# Substitutions in a nanobody against an Acidianus esterase

The target is an esterase from Acidianus, possibly a single domain of it.

Target sequence: MEINQVENILKDNEYLFSFLDIKILKIENGYCEIMIPFKKEFTRLGNILHGGIIMTLLDYAGAMAVLSINKRRNQVTQELKINFLEPMKDGPFYSKGEVIKSNDDVAIVSIEFYDSKGKLGAKALGTWYMK

Starting nanobody, numbered sequentially like the target: QVQLQESGGGLVQPGGSLRLSCAASGRIANDYRVSWFRQAPGKEREFVATAYFPRGIIFYADSVQGRFTVSRDNAKNTVYLQMNSLKPEDTAVYYCAIGLLRPPGSSKLYWGQGTQVTVSS

A model of the two together, with the target as the first chain:
Amino acid sequence: MEINQVENILKDNEYLFSFLDIKILKIENGYCEIMIPFKKEFTRLGNILHGGIIMTLLDYAGAMAVLSINKRRNQVTQELKINFLEPMKDGPFYSKGEVIKSNDDVAIVSIEFYDSKGKLGAKALGTWYMK
Amino acid sequence: QVQLQESGGGLVQPGGSLRLSCAASGRIANDYRVSWFRQAPGKEREFVATAYFPRGIIFYADSVQGRFTVSRDNAKNTVYLQMNSLKPEDTAVYYCAIGLLRPPGSSKLYWGQGTQVTVSS
């Protein structure tokens, strides 16, 4: 799987990907790592990273981890449960997604979100359907 | 276990240049993240730059964009921070940190001890 091909598809089809300025660091074998900068427009009241941005990055990281092993034509997020653990203030931020179990139709993904100093800000468990 | 040693700090006049080195002992996985941070007296440690290898993706803090450049020498397990057009506000202890990726990488950062940069007339 070529990162540049994935990046080009997302840039061409998803304004959200470009708005977040997502960089794909690694995508292979059920694993994905992505990174975003800190920007003022990503903050909530109190000048910390908005939880919605964190949720979006967790979904992207999980989706790309699944994409790296998906043999079907399509995939969809079915469920994403997120625990927010620490406020996130120190960009850039990164998210790691790892498929922990899969068959031909379903993938279960563990996903983490970190600040630039390695502080764990969120942990998620998600389910993707592949169809 | 990775250990880091920063070097290359010193006293320099405004407008001058310095090149910091971050040398890693031991083997580093092929995929890794190197970050530079700095801490001025009485202030919190702040982000300066980060680079992900091997892809060569690099982010810079707005305050150093265009003046600082990250590079590496794989043969020596060393990452560099070239600092040009230095200003008094760049005065700080500079730290490097390495994050290793899966497996055996984790989100843990390995920090160096720091090197002092002083920009003063």
């Amino acid at each position: 799987m070529e990162i540049n091909q994935v990046e080009n598809i997302l840039k061409d089809n998803e304004y959200l990907f470009s708005f977040l300025d997502i960089k794909i660091l690694k995508i292979e074998n059920g694993y994905c790592e992505i990174m975003i900068p800190f920007k003022k427009e990503f903050t909530r009241l109190g000048n910390i990273l908005h939880g919605g941005i964190i949720m979006t990055l967790l979904d992207y990281a999980g989706a790309m981890a699944v994409l790296s092993i998906n043999k079907r034509r399509n995939q969809v997020t079915q469920e994403l449960k997120i625990n927010f653990l620490e406020p996130m203030k120190d960009g850039p931020f990164y998210s790691k997604g790892e498929v922990i179990k899969s068959n031909d139709d379903v993938a279960i993904v563990s996903i983490e979100f970190y600040d630039s100093k390695g502080k764990l800000g969120a942990k998620a468990l998600g389910t993707w359907y592949m169809k | 276990q990775v250990q880091l040693q920063e070097s290359g700090g010193g006293l320099v006049q405004p407008g001058g240049s310095l090149r910091l080195s971050c040398a890693a002992s031991g083997r580093i996985a092929n995929d890794y993240r190197v970050s530079w941070f700095r801490q001025a007296p009485g202030k919190e440690r702040e982000f300066v730059a980060t680079a992900y290898f091997p892809r060569g993706i690099i982010f810079y803090a707005d305050s150093v964009q265009g003046r600082f450049t990250v590079s590496r020498d794989n043969a020596k397990n060393t990452v560099y921070l070239q600092m040009n057009s230095l200003k008094p506000e760049d005065t700080a202890v500079y730290y490097c940190a390495i994050g290793l990726l899966r497996p055996p990488g984790s989100s843990k950062l390995y920090w160096g001890q720091g090197t002092q940069v002083t920009v003063s007339s």

All structures, and all gains, losses and ties in binding, are computed rather than measured.

## CDR3 and its partners in CDR2

Is P103R+G105I predicted to bind better or worse than the starting nanobody? Better, and it becomes the best design so far. Neither Pro103 nor Gly105 in CDR3 holds a steady contact. Arg103 forms a salt bridge with target Glu98, packs against Tyr31 and hydrogen-bonds to the backbone at Asn29 and Val99. Ile105 lies across target Tyr31, Lys96, Glu98 and Ser110 through Glu112, with a backbone hydrogen bond to Glu98. Even charged residues offer carbon-rich stems for such packing. Both substitutions plausibly help, but their shares are unknown.

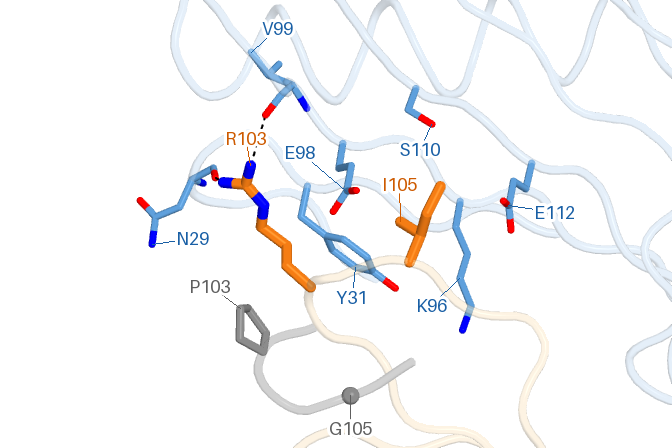
P103R+G105I near target Tyr31, Glu98 and Val99, with the old binder laid onto the new pose, old side chains gray, new ones orange and target residues blue. Each close-up shows one of several predicted models, with close polar atoms joined by dashes; the text follows the consensus of the predictions, so the two can differ.

Is modelled binding tighter or looser after L100F+R103V? Looser, so the pair is dropped. Binder Leu100 makes a backbone hydrogen bond to target Lys96, whereas Phe100 finds no lasting partner. Val103 rests against target Glu98 but, being short and uncharged, cannot reproduce arginine's salt bridge or hydrogen bonds. Either loss could matter.

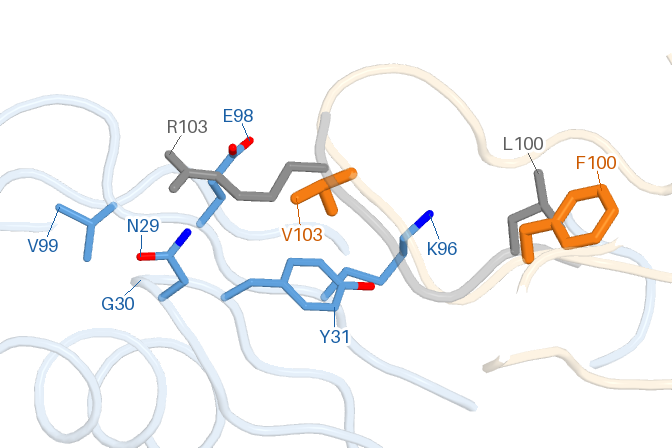
L100F+R103V near target Asn29, Lys96, Glu98 and Val99.

Imagine the best design so far with T50I+I105L: how does its predicted affinity compare? It is lower. In CDR2, Thr50 only grazes target Met35 and Pro92, while Ile50 packs against Pro92. Leu105 covers much the same patch as isoleucine, but its backbone bonds to target Lys96 and Tyr114 instead of Glu98, and binder Leu100 and Ser106 lose their bonds to Lys96. Leucine's different branching may shift the loop, though Ile50 could also be responsible.

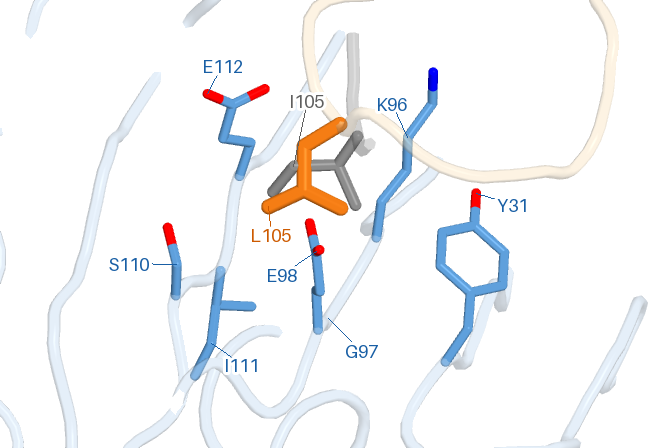
I105L beside target Tyr31, Lys96, Glu98 and Glu112.

Would S107N be expected to bind better or worse than the best design so far? Better, and it is carried forward. Ser107 in CDR3 packs against target Tyr114. Asn107 keeps that contact, reaches Gly118 and hydrogen-bonds to its backbone. The longer polar side chain may suit this loop's exposed backbone.

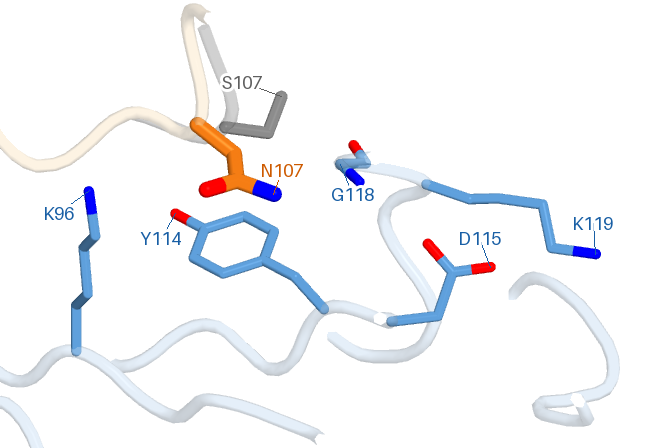
S107N beside target Tyr114 and Gly118.

Does Y52W+N107S tighten or loosen predicted binding? It loosens it, and Tyr52 and Asn107 stay. In CDR2, Tyr52 packs against target Leu25; the larger Trp52 adds Met35, Tyr94 and a hydrogen bond to Glu33. Ser107 here retains asparagine's contacts, including the bond to target Gly118, so that bond is not unique to asparagine. Undoing the previous step may contribute, but the contacts do not explain the decline.

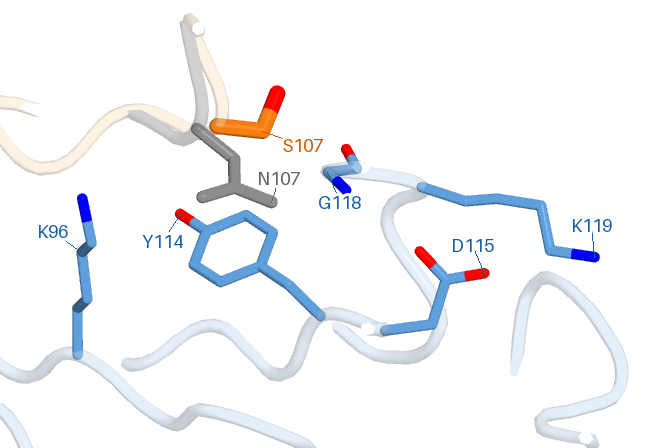
N107S beside target Tyr114 and Gly118.

## CDR1 and CDR2

Suppose only N30S is introduced: what happens to computed affinity? It stays roughly level, and the substitution is not kept. Neither asparagine nor serine at this CDR1 position touches the target steadily, so there is probably little to gain or lose.

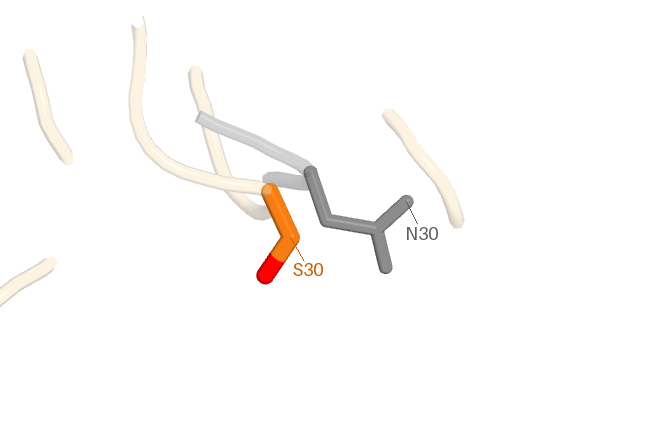
N30S, with no target residue close enough to draw.

Does the R55D variant bind better or worse in the predictions? Far worse. Arg55 in CDR2 packs against target Ile3, hydrogen-bonds to Asn4 and the Ile24 backbone, and forms a salt bridge with Glu7. Asp55 merely brushes Ile3 and Leu25. Aspartate is much shorter and shares Glu7's charge, so this site appears to need arginine's reach, positive charge and hydrogen-bond donors.

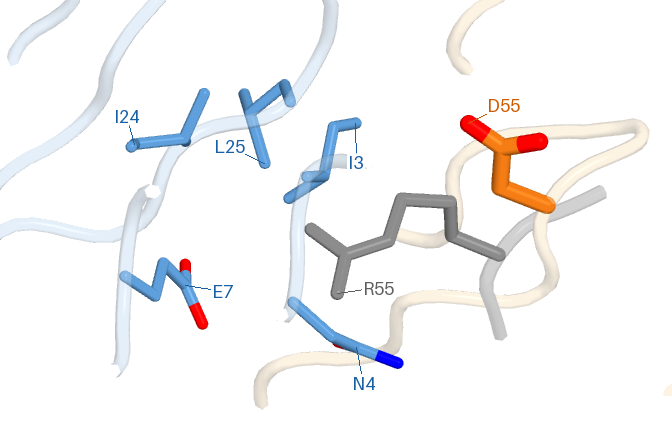
R55D near target Ile3, Asn4, Glu7 and Ile24.

## CDR3 and the target's strands

Should we expect tighter or looser binding after I105V? Much looser. Binder Val105 keeps the backbone bond to target Glu98 and most of the packing, even adding Gly97, but no longer reaches Ser110 or Ile111. Valine is one carbon smaller than isoleucine, which suggests that this patch must be filled closely.

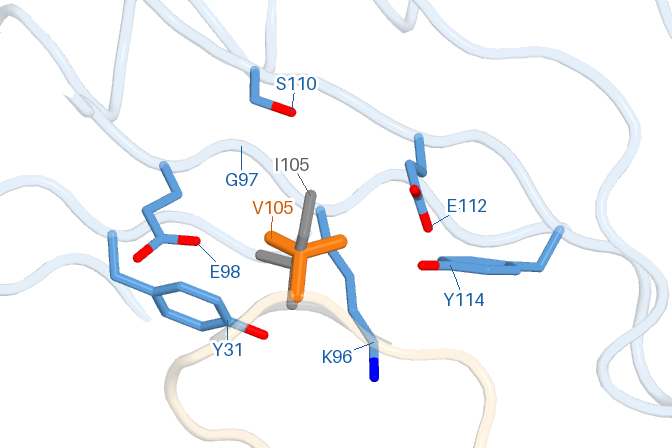
I105V beside target Lys96, Glu98, Ser110 and Glu112.

Picture the best design so far with L101K alone: where does its predicted affinity fall? Far lower. Binder Leu101 packs against target Leu25, Lys26 and Glu33, and its backbone hydrogen-bonds to Lys26. Lys101 trades these for a salt bridge with Glu28 and packing on Tyr31. Binder Arg103 also loses its hold on target Tyr31 and Val99. An added ion pair seems poor compensation for unseating a hydrophobic anchor and disturbing its neighbour.

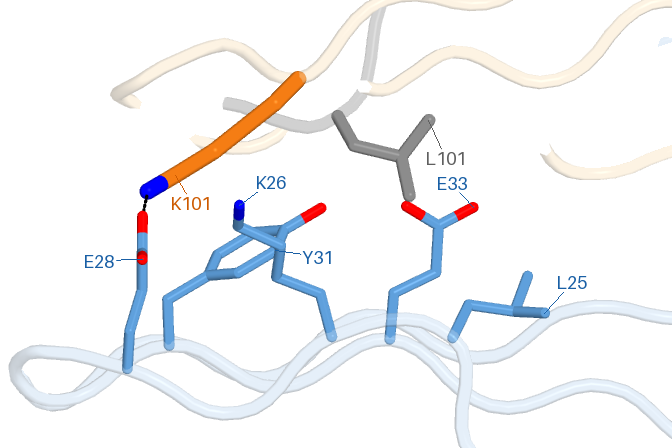
L101K near target Leu25, Lys26, Glu28 and Glu33.

Is L101R+I105L a better or worse binder as modelled? Far worse. Binder Arg101 gives up leucine's contacts, packs against target Tyr31 and brings its positive charge close to Lys26. Leu105 lacks isoleucine's contact with target Ile111 and backbone bond to Glu98. Binder Arg103 again loses target Tyr31 and Val99, echoing the lysine result, although the two substitutions cannot be separated.

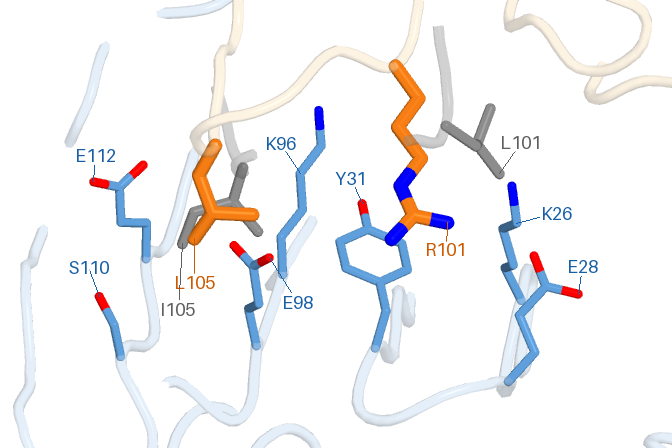
L101R+I105L near target Lys26, Tyr31, Glu98 and Glu112.

## Contacts across the three loops

Tighter or looser predicted binding with F59K+R103Y? Much looser. Phe59 in CDR2 ordinarily packs against target Met35, Pro37 and Pro92, while Arg103 pairs with Glu98. The variant yields no reliable pose, so its contacts are unknown. Putting a charge on a nonpolar patch and removing one from a salt bridge are both plausible causes.

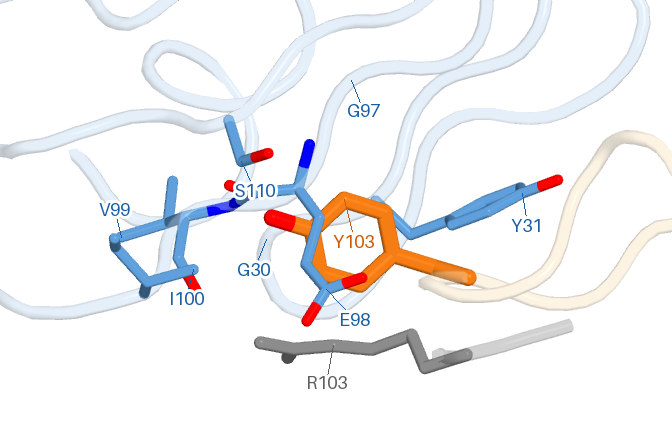
R103Y near target Tyr31, Glu98 and Val99, with the variant laid onto the earlier design's pose.

Consider a version differing only by L101R+P104R: how does its expected affinity compare? It is far lower. This time binder Arg101 forms a salt bridge with target Glu33 and hydrogen-bonds to the Leu25 backbone, but leucine's packing is gone and Arg103 again loses target Val99. Binder position 104 only skims target Glu98 with either side chain, though removing proline could make the loop more flexible. Even with a partner for its charge, arginine seems a poor replacement for Leu101, but its share of the loss is uncertain.

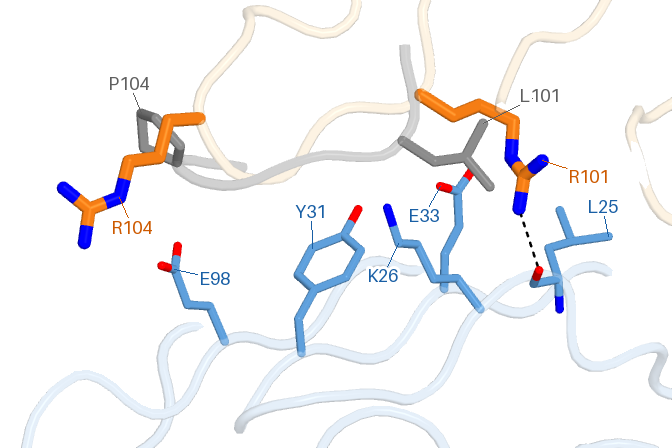
L101R+P104R near target Leu25, Glu33 and Glu98.

Do the predictions make D31Q+I105N better or worse than the best design so far? Far worse. In CDR1, Gln31 still packs against target Lys26, but a hydrogen bond replaces aspartate's salt bridge. Polar Asn105 makes only glancing contact with the patch isoleucine covers. Given the valine result, position 105 is a likely contributor, while the cost of Gln31 remains unknown.

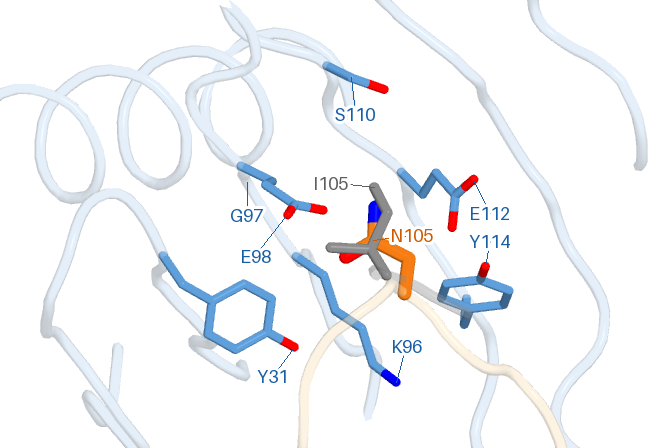
I105N near target Tyr31, Lys96, Glu112 and Tyr114.

## CDR1 and the end of CDR3

Does computed binding tighten or loosen with V34M? Neither, really, and Val34 stays. This CDR1 position has no steady target contact as valine or methionine, so the hydrophobic swap probably leaves the interface undisturbed.

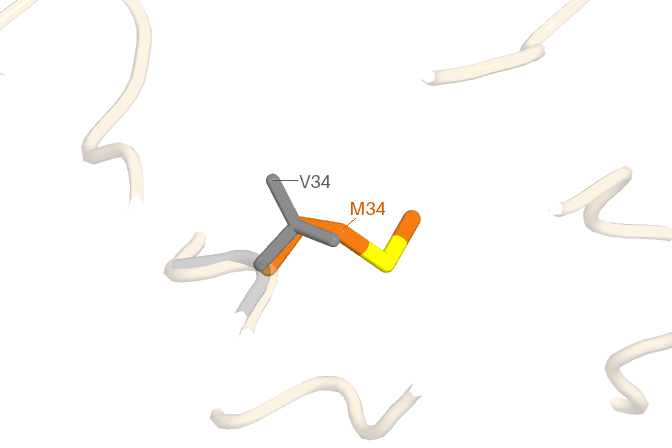
V34M, with no target residue near enough to draw.

If L109Q is the only difference, how does predicted affinity compare? It is about the same, and Leu109 stays. This CDR3 leucine packs against target Lys117 and Gly118, whereas glutamine hydrogen-bonds to the Lys117 backbone. The polar contact may roughly offset the lost packing.

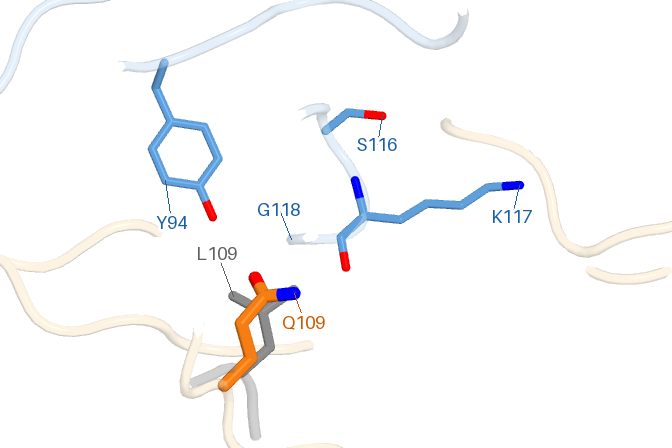
L109Q beside target Lys117 and Gly118.

Is R33L expected to bind better or worse than the best design so far? Far better, and it is kept. Binder Arg33 in CDR1 packs against target Tyr94 and forms a salt bridge with Glu33, but also lies near the positive Lys96. Leu33 preserves the Tyr94 packing and sheds both the bridge and the like-charge encounter. Binder Arg55 and Ile57 also gain packing on target Leu25 and Lys23, respectively. Relief from repulsion, and from the cost of stripping water from a charge, may outweigh the lost bridge.

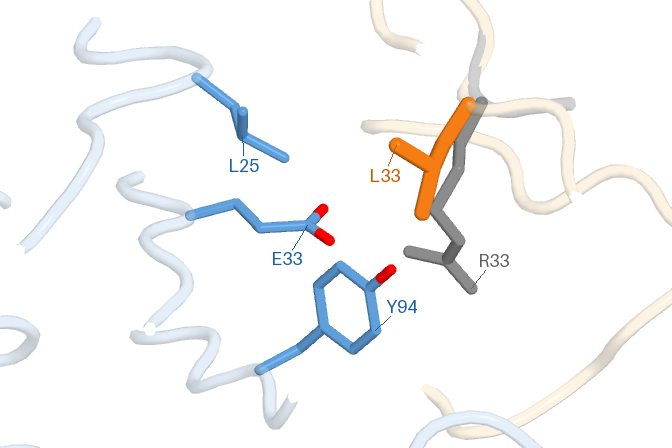
R33L near target Leu25, Glu33 and Tyr94.

## What this target asks of a binder

The best design overall carries R33L+P103R+G105I+S107N and is predicted to bind far better than the start, with a confidently modelled interface.

Final nanobody: QVQLQESGGGLVQPGGSLRLSCAASGRIANDYLVSWFRQAPGKEREFVATAYFPRGIIFYADSVQGRFTVSRDNAKNTVYLQMNSLKPEDTAVYYCAIGLLRRPISNKLYWGQGTQVTVSS

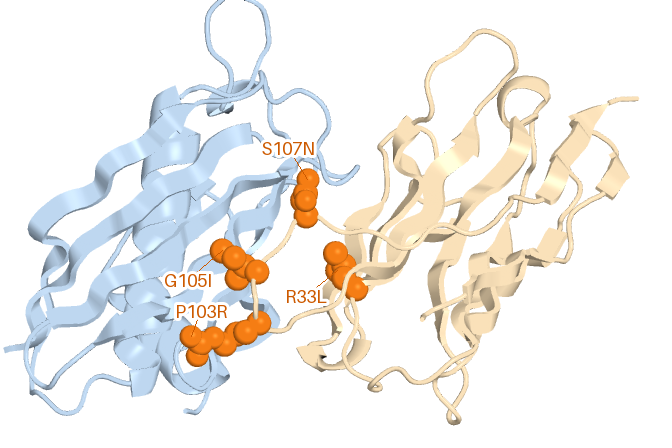
The whole final complex, with the target pale blue, the binder pale orange and side chains that differ from the start as orange spheres.

The predictions favor closely fitted hydrophobic side chains against the target's strands: binder Leu33 on Tyr94, Leu101 against Leu25 and Lys26, and Ile105 across the patch around Lys96, Glu98 and Ile111. They favor arginine where it can pair with an acid and also bond to the target's backbone, as Arg55 does near Glu7 and Arg103 near Glu98. Polar Asn107 suits the target's Gly118 loop.

Binder Asp31, Thr50, Tyr52, Phe59 and Leu100 also contribute contacts, but were changed only in pairs, so the case for keeping them is less certain. Positions 30, 34 and 109 tolerate the substitutions tried.

The predictions argue against an acid at binder position 55, a positive charge at 101, arginine at 33, and a smaller or polar side chain at 105. Here a salt bridge appears worthwhile only if it neither displaces good packing nor brings like charges together.